Substitutions in a minibinder against chromophore lyase CpcS/CpeS

The target was the chromophore lyase CpcS/CpeS from Cyanophyceae.

Target sequence: MTIQEFLELCVGNWFSQRSSYHFEKQQAESHKSELTIEWLDSDHPQVIAWCQHYQIDSTSAIGGKKISWNNSLDWGQPKQIGSTIIVVIPDPNMPQMGQILRGTNNQNPPIVGRYSLGSDRALTLQLEENNHCLEERLWFASDNLRLRTSLIKSPHGFSQTAFYSEIRKLPPKEVA

Starting sequence of the 75-residue minibinder: NKAEKIIEKYGKTPLKEKIVRLFKKSFAKGLQEEYKKYLEDPEVVKEAIETVNKEIEKHAEKAVENLAERIKKEQ

Predicted complex (target, then binder):
Amino acid sequence: MTIQEFLELCVGNWFSQRSSYHFEKQQAESHKSELTIEWLDSDHPQVIAWCQHYQIDSTSAIGGKKISWNNSLDWGQPKQIGSTIIVVIPDPNMPQMGQILRGTNNQNPPIVGRYSLGSDRALTLQLEENNHCLEERLWFASDNLRLRTSLIKSPHGFSQTAFYSEIRKLPPKEVA
Amino acid sequence: NKAEKIIEKYGKTPLKEKIVRLFKKSFAKGLQEEYKKYLEDPEVVKEAIETVNKEIEKHAEKAVENLAERIKKEQ
């Protein structure tokens, strides 16, 4: 499986459930979200702008993803809506690994990280910010079931770990 | 760090089992209903739930193993 094929499978609308464990508090939490994942071509203005910010040739990027989420289906929880963009820049000699640029609404320029798509067909993302390291792994148990894990490492140990189950939402039946 | 004290006193297994239990309980409330909406085939739903439960166990083991290794490096 190539990185492009992996990213194409991510596109769509998803129902996402997360369970997280906070190591210090020794407590689990759960959350539900709807995700929309859209493809951004390499000539998209945002892909070009972020590559230019880091003096990266934008033609080196395969493209990007815009991930939008909301928790409107998570009854009784505070409303959370947001989006992030991830630009993927393969290593030209080893395209199963490379750089990512990830931006959030409340951040300065995007954070630089790395990806690796393993022979086990799992994508690993690694980013660092403010002495914390985020490691995320994602893979498809089937075309319609995406699993994801996260681990946030701090200087004193682990802050939290999480597991996600993400199921592709079927479109409504065709309206006549 | 309370998680580190548990590992030092009782080993890795009790913390792993706690995380597995909490994660499986958390997903059990919503998996069957939400998966039925989107997968439709009851056998596919059953297989999806079994897969998620297996992967929860693998993830919890990896997370606790990484924490135990970090404790050893700091000592």
């Amino acid at each position: 499986m190539t990185i492009q094929e992996f990213l194409e499978l991510c596109v769509g609308n998803w129902f996402s459930q997360r369970s997280s464990y906070h190591f210090e508090k020794q407590q689990a939490e759960s959350h539900k979200s709807e995700l929309t994942i859209e493809w951004l071509d390499s000539d998209h203005p945002q892909v070009i702008a972020w590559c230019q910010h880091y003096q990266i040739d934008s033609t080196s990027a395969i493209g990007g993803k815009k991930i939008s989420w909301n928790n409107s289906l998570d009854w009784g929880q505070p409303k959370q809506i947001g989006s992030t963009i991830i630009v993927v820049i393969p290593d030209p000699n080893m395209p199963q690994m490379g750089q990512i640029l990830r931006g959030t609404n409340n951040q300065n320029p995007p954070i630089v990280g790395r990806y690796s798509l393993g022979s086990d067909r799992a994508l690993t993302l690694q980013l660092e910010e403010n002495n914390h390291c985020l490691e995320e792994r994602l893979w498809f148990a089937s075309d319609n079931l995406r699993l994801r894990t996260s681990l946030i490492k701090s200087p004193h140990g682990f802050s939290q770990t999480a597991f996600y189950s993400e199921i592709r939402k079927l479109p409504p039946k065709e309206v006549a | 760090n309370k998680a580190e004290k548990i590992i030092e006193k009782y080993g890795k297994t009790p913390l792993k089992e706690k995380i597995v239990r909490l994660f499986k309980k958390s997903f059990a409330k919503g998996l069957q209903e939400e998966y039925k909406k989107y997968l439709e085939d009851p056998e596919v739903v059953k297989e999806a739930i079994e897969t998620v439960n297996k992967e929860i166990e693998k993830h919890a083991e990896k997370a606790v193993e990484n924490l135990a290794e970090r404790i050893k490096k700091e000592q």

All structures and effects on binding described here were computed predictions, plausible estimates rather than measurements.

Step 1 changed histidine 59 to leucine in the binder's third helix. The histidine lay against target Thr149 and Phe163 and hydrogen-bonded to Thr161 and the backbone of Ala162. The variant was predicted to bind much more weakly than the starting design, which remained the incumbent, or best design so far. It could not be placed reliably on the target. Leucine has no polar side-chain atoms, so loss of the hydrogen bonds was a likely cause.

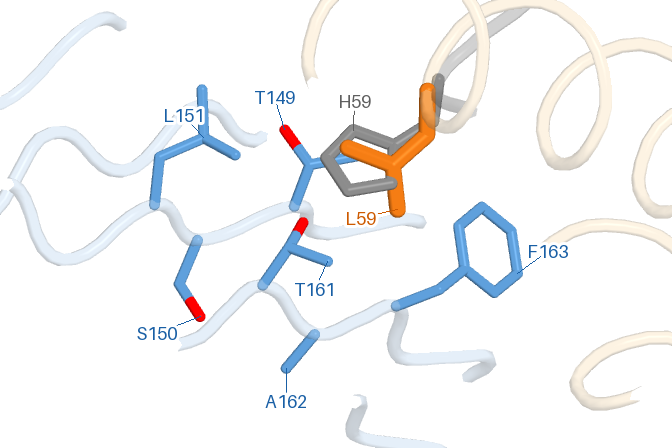
Histidine 59 to leucine near target Thr149, Thr161, Ala162 and Phe163, with the old side chain in gray, the new one in orange and target residues in blue. In every panel, a dashed line is a polar contact in that particular model; the description keeps to bonds found in a majority of the models.

Step 2 changed arginine 70 to phenylalanine, farther along the same helix. The arginine touched target Gly157 and formed hydrogen bonds to the backbone of Ser154 and Pro155. Predicted affinity was far lower. The ring still met Gly157 but could not donate hydrogen bonds, suggesting that this stretch of target backbone needed a polar partner.

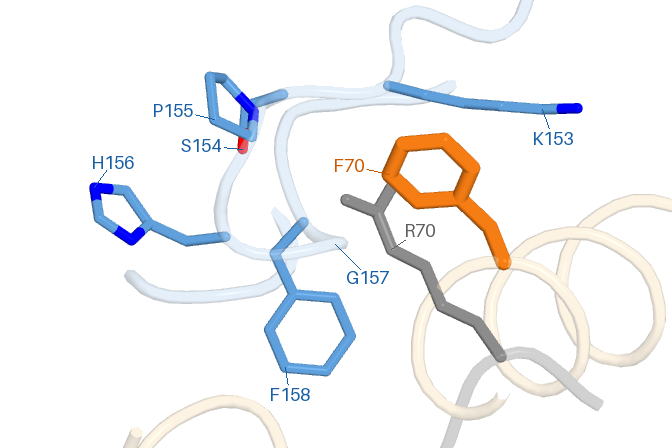
Arginine 70 to phenylalanine, with target Ser154, Pro155 and Gly157.

In step 3, the substitution was glutamate 34 to aspartate, at a second-helix position resting on target Phe15. It was predicted to be harmless, but offered no gain and was not kept. Aspartate retained both the charge and the Phe15 contact, so the extra length of glutamate appeared dispensable.

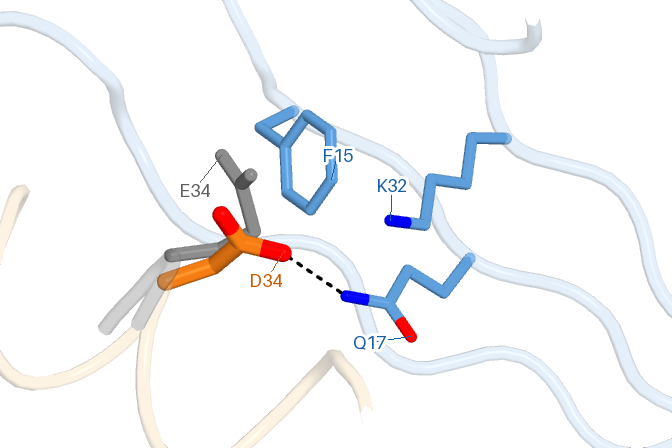
Glutamate 34 to aspartate, with target Phe15, Gln17 and Lys32.

Step 4 changed isoleucine 19 to alanine in the second helix, where the isoleucine leaned on target Tyr21. This variant was expected to be a much weaker binder. Its position on the target was uncertain. A methyl group was probably too small to replace the hydrophobic surface that isoleucine presented to the aromatic ring.

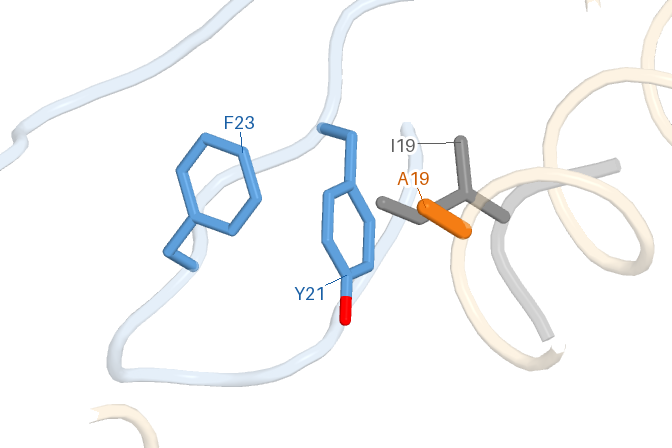
Isoleucine 19 to alanine, with target Tyr21 and Phe23.

Step 5 changed alanine 3 to arginine in the first helix, at a point of contact with the target's Phe23. Predicted affinity was essentially unchanged, and the incumbent stood. Arg3 found no consistent partner, and binder Lys2 lost its contact with target Gln26, which implied that these contacts near the amino terminus contributed little.

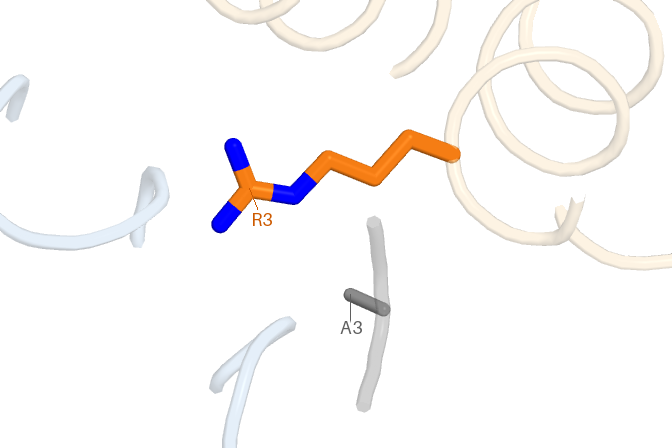
Alanine 3 to arginine, with the old binder superimposed on the new pose and no target residue near enough to be drawn.

Step 6 changed the binder's phenylalanine 23 to isoleucine. From the second helix, the ring spanned target Ser19, Ser20 and Tyr21 on one strand and Thr161, Ala162 and Phe163 on another. The substitution was predicted to be very harmful. Isoleucine only grazed Ser19 and Phe163. Binder Lys18 gained a contact with target Gln26, but binder His59, Ala63 and Leu67 lost their respective interactions with target Ala162, Thr161 and Phe23. The broad, flat ring apparently helped to seat the third helix as well as its own.

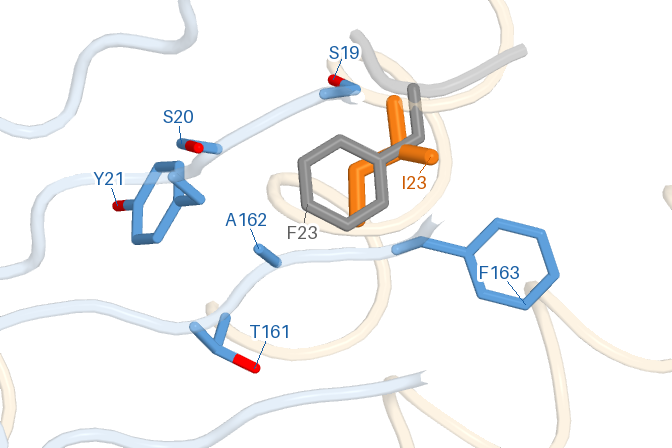
Phenylalanine 23 to isoleucine, with target Ser19 to Tyr21 and Thr161 to Phe163.

Step 7 changed glutamate 4 to leucine, at a first-helix site in marginal contact with target His156 and Gly157. The variant was predicted to bind about as tightly as the incumbent and was not retained. Leucine made no persistent target contact, consistent with a peripheral position.

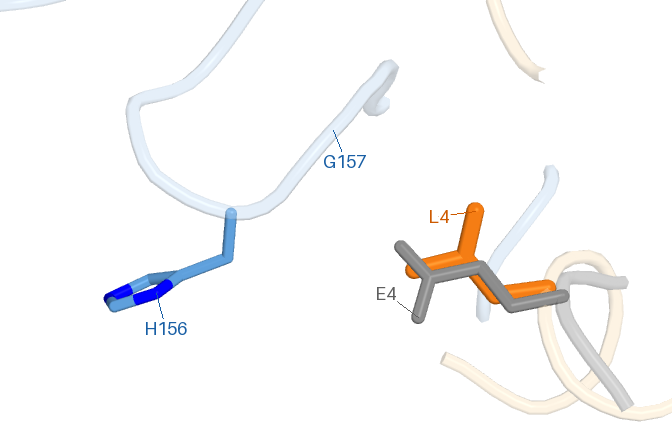
Glutamate 4 to leucine, with target His156 and Gly157.

Step 8 returned to the second-helix contact with target Tyr21, changing isoleucine 19 to arginine. Predicted affinity was much lower, and no dependable bound arrangement emerged. Taken with the alanine result, this suggested that the site needed compact hydrophobic bulk, which a long, charged side chain could not supply.

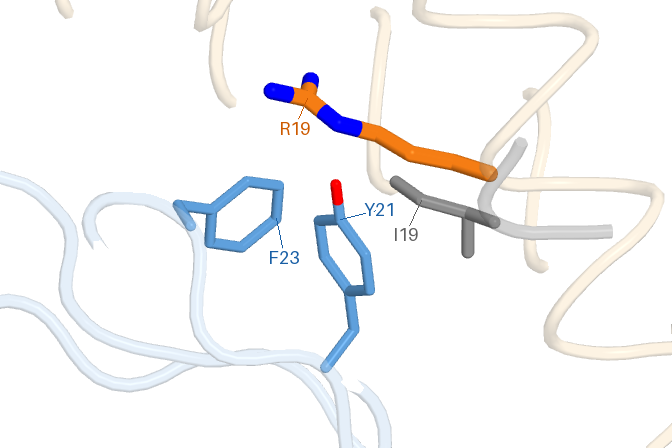
Isoleucine 19 to arginine, with target Tyr21 and Phe23.

In step 9, the substitution was lysine 18 to leucine. The lysine, also in the second helix, brushed target Tyr21 and Gln26. The change was predicted to be neutral and was set aside. Leucine settled against Tyr21, but this added contact brought no evident benefit.

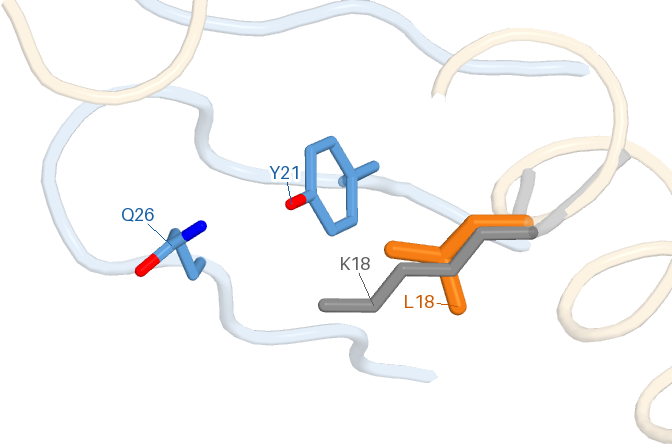
Lysine 18 to leucine, with target Tyr21 and Gln26.

Step 10 changed histidine 59 to valine, at the third-helix position that touched target Thr149 and Phe163 and hydrogen-bonded to Thr161 and Ala162. The result was expected to be a far weaker binder. As with leucine, the complex was poorly defined. Aliphatic residues of different sizes had now fared alike, pointing to a need for the flat, hydrogen-bonding imidazole ring.

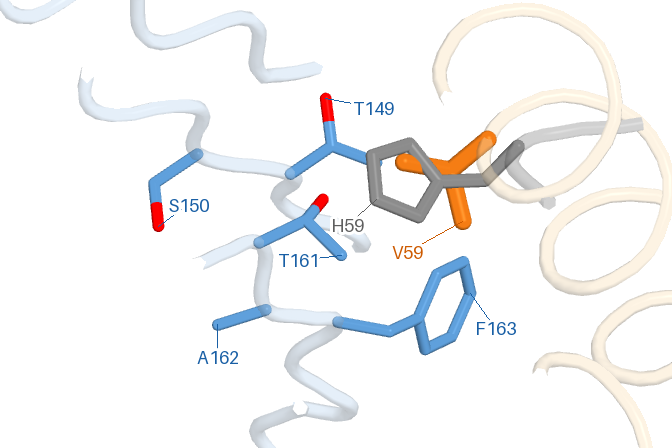
Histidine 59 to valine, with the variant superimposed on the earlier design's pose beside target Thr149, Thr161, Ala162 and Phe163.

Step 11 changed leucine 22 to tyrosine, where the second helix met target Tyr21 and Ala28. Predicted affinity stayed about level, leaving the incumbent in place. Tyrosine touched the same residues, so the site seemed to have room for a ring without rewarding it.

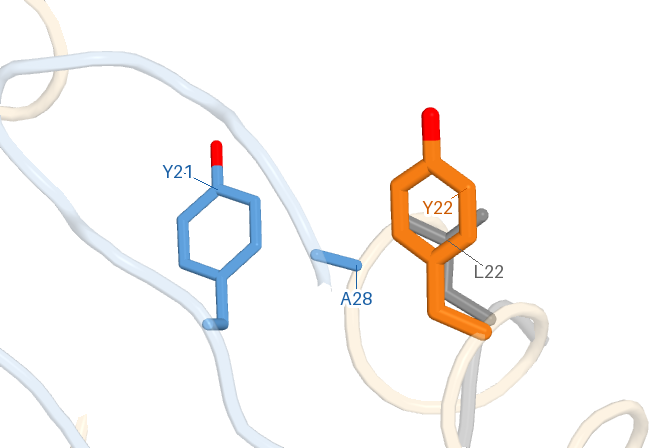
Leucine 22 to tyrosine, with target Tyr21 and Ala28.

Step 12 changed the binder's phenylalanine 23 to glutamine, replacing the ring that covered target Ser19 to Tyr21 and Thr161 to Phe163. The variant was predicted to bind far more weakly. Glutamine contacted only Ser19, forming a hydrogen bond to its backbone. That bond presumably could not compensate for the lost packing across both strands.

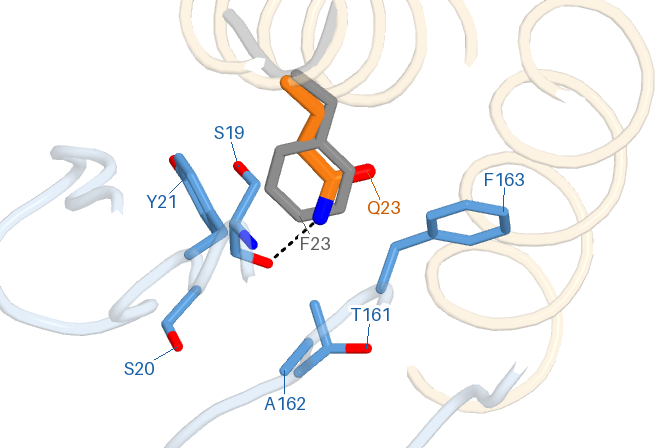
Phenylalanine 23 to glutamine, with target Ser19, Tyr21, Thr161 and Phe163.

Step 13 changed leucine 67 to phenylalanine in the third helix, where the leucine sat against the target's Phe23 and Phe158. Predicted affinity was higher, and this variant became the incumbent. Phe67 kept the contact with target Phe23 and touched Ser159 in place of Phe158, while binder His59 gained a contact with target Leu151. The larger ring may have paired better with its aromatic neighbour and adjusted the seating of the helix.

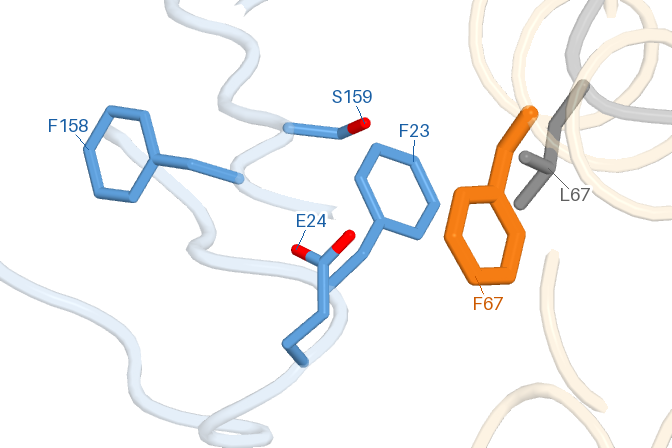
Leucine 67 to phenylalanine, with target Phe23, Phe158 and Ser159.

Step 14 changed leucine 15 to asparagine. In the new incumbent, this second-helix leucine rested on target Tyr21 and Phe23. The substitution was predicted to be strongly harmful, and the binder had no well-determined placement. A small polar amide was probably a poor match for aromatic rings that had been covered by a hydrophobic side chain.

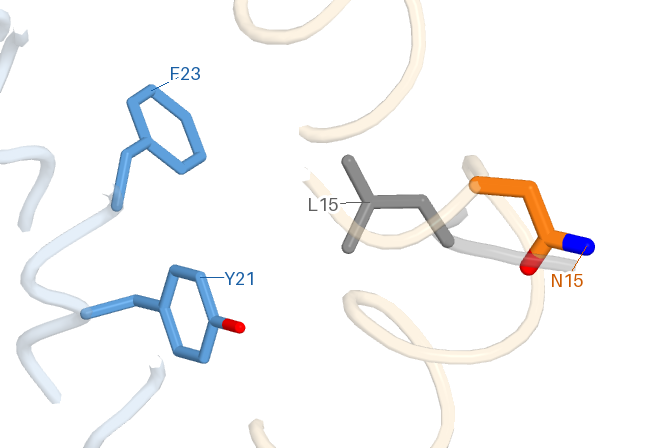
Leucine 15 to asparagine, with target Tyr21 and Phe23.

Step 15 changed the binder's phenylalanine 23 to tyrosine, adding a hydroxyl to a ring that now lay on target Ser19, Ser20, Tyr21 and Phe163. Predicted affinity was far lower. Tyrosine kept those contacts and added hydrogen bonds to the backbone of target Tyr21 and Thr161, while binder Asn1, Lys2 and His59 lost contact with target Glu24, Gln26 and Leu151, respectively. The contacts did not readily explain so large an effect. Crowding, or the cost of stripping water from the hydroxyl, may have outweighed the new bonds.

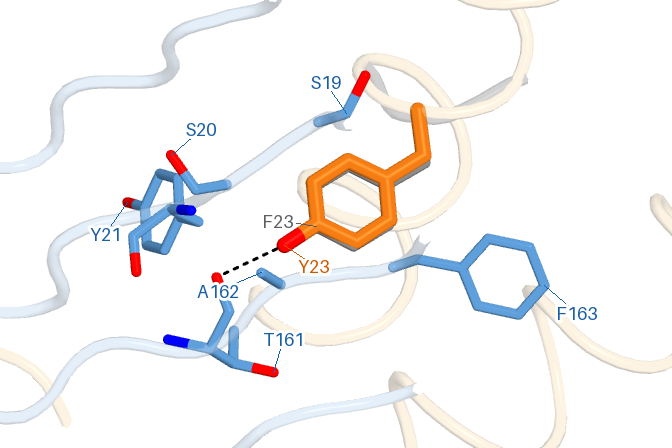
Phenylalanine 23 to tyrosine, with target Ser19, Tyr21, Thr161 and Phe163.

Step 16 changed phenylalanine 27 to tyrosine, one turn farther along the second helix. The phenylalanine covered target Gln17, Arg18 and Ser19 together with Phe163, Tyr164 and Ser165. The variant was expected to be a much weaker binder. Tyrosine retained only Gln17 and Ser165. Elsewhere, binder Ala3 and Ile6 replaced Asn1 against target Glu24, binder Lys2 left target Gln26, and binder Val64 reached target Phe23. The longer side chain possibly did not fit against the strands and shifted the binder.

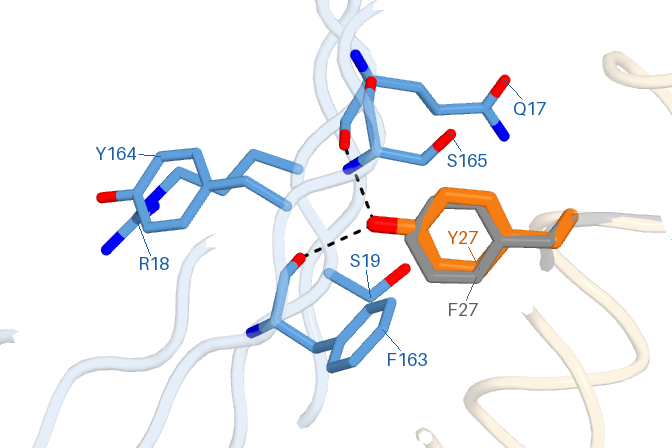
Phenylalanine 27 to tyrosine, with target Gln17 to Ser19 and Phe163 to Ser165.

Step 17 changed phenylalanine 27 to histidine, over the same patch of Gln17 to Ser19 and Phe163 to Ser165 on the target. This variant was predicted to bind more tightly and became the incumbent, with Phe67 carried forward. His27 lay against target Gln17, Phe163, Tyr164 and Ser165. It hydrogen-bonded to Ser19, Ser165 and the backbone of Phe163, and its own backbone bonded to Gln17. Binder Ser26 gained a hydrogen bond to target Ser30, binder Glu33 a salt bridge with target Lys32, and binder Val52 a contact with target Ser165. In exchange, binder Leu22, His59 and Arg70 lost interactions with target Tyr21, Leu151 and Ser159, respectively. The smaller ring probably preserved flat packing while satisfying polar groups that phenylalanine could only cover.

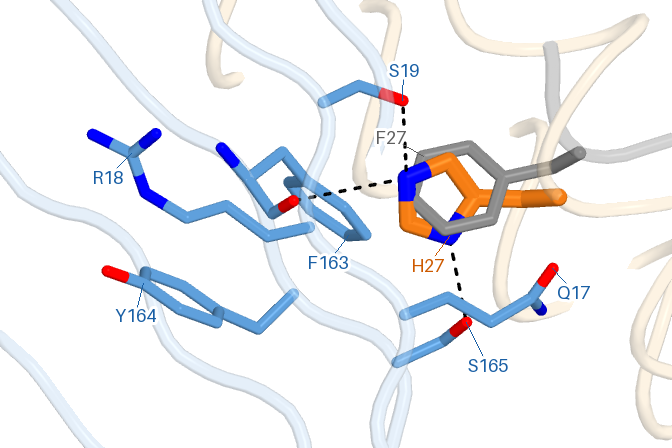
Phenylalanine 27 to histidine, with target Gln17, Ser19, Phe163 and Ser165.

Step 18 changed tyrosine 35 to arginine, late in the second helix, where the tyrosine bore on target Ile167. Predicted affinity was lower, and the substitution was discarded. Arginine still reached Ile167, but binder Arg70 lost its hydrogen bond to the backbone of target Ser154. A flexible, charged side chain was plausibly a poorer partner for isoleucine than a ring, although the link to the distant bond was unclear.

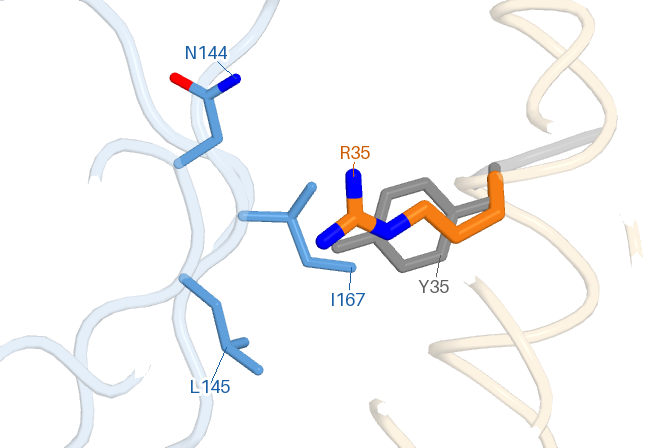
Tyrosine 35 to arginine, with target Asn144, Leu145 and Ile167.

The best design overall combined leucine 67 to phenylalanine with phenylalanine 27 to histidine. It was predicted to bind far more tightly than the starting design, and its interface was modelled with confidence.

Final sequence: NKAEKIIEKYGKTPLKEKIVRLFKKSHAKGLQEEYKKYLEDPEVVKEAIETVNKEIEKHAEKAVENFAERIKKEQ

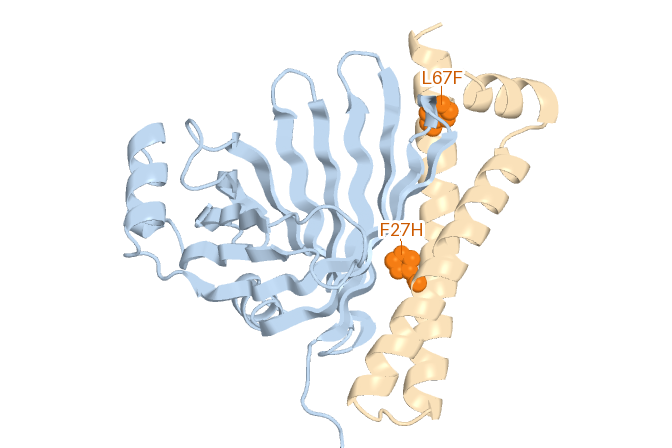
The whole final complex, with the target in pale blue, the binder in pale orange and the side chains that differ from the start as orange spheres.

Overall, the predictions favored flat rings of closely matched size and polarity over the target's strands. These were phenylalanine at binder position 23, against target Ser19 to Tyr21 and Phe163, and histidine at positions 27 and 59, where target hydroxyl and backbone groups offered hydrogen bonds. The target's aromatic Tyr21 and Phe23 were best served by hydrophobic binder residues, namely Leu15, Ile19 and Phe67. The predictions also favored binder Arg70 beside the backbone of target Ser154, and binder Tyr35 against target Ile167. They disfavored tyrosine at 23 or 27, isoleucine or glutamine at 23, aliphatic residues at 59, a small or charged residue at 19, asparagine at 15, phenylalanine at 70 and, less severely, arginine at 35. Binder positions 3, 4, 18, 22 and 34 each tolerated the substitution tried, without a predicted gain.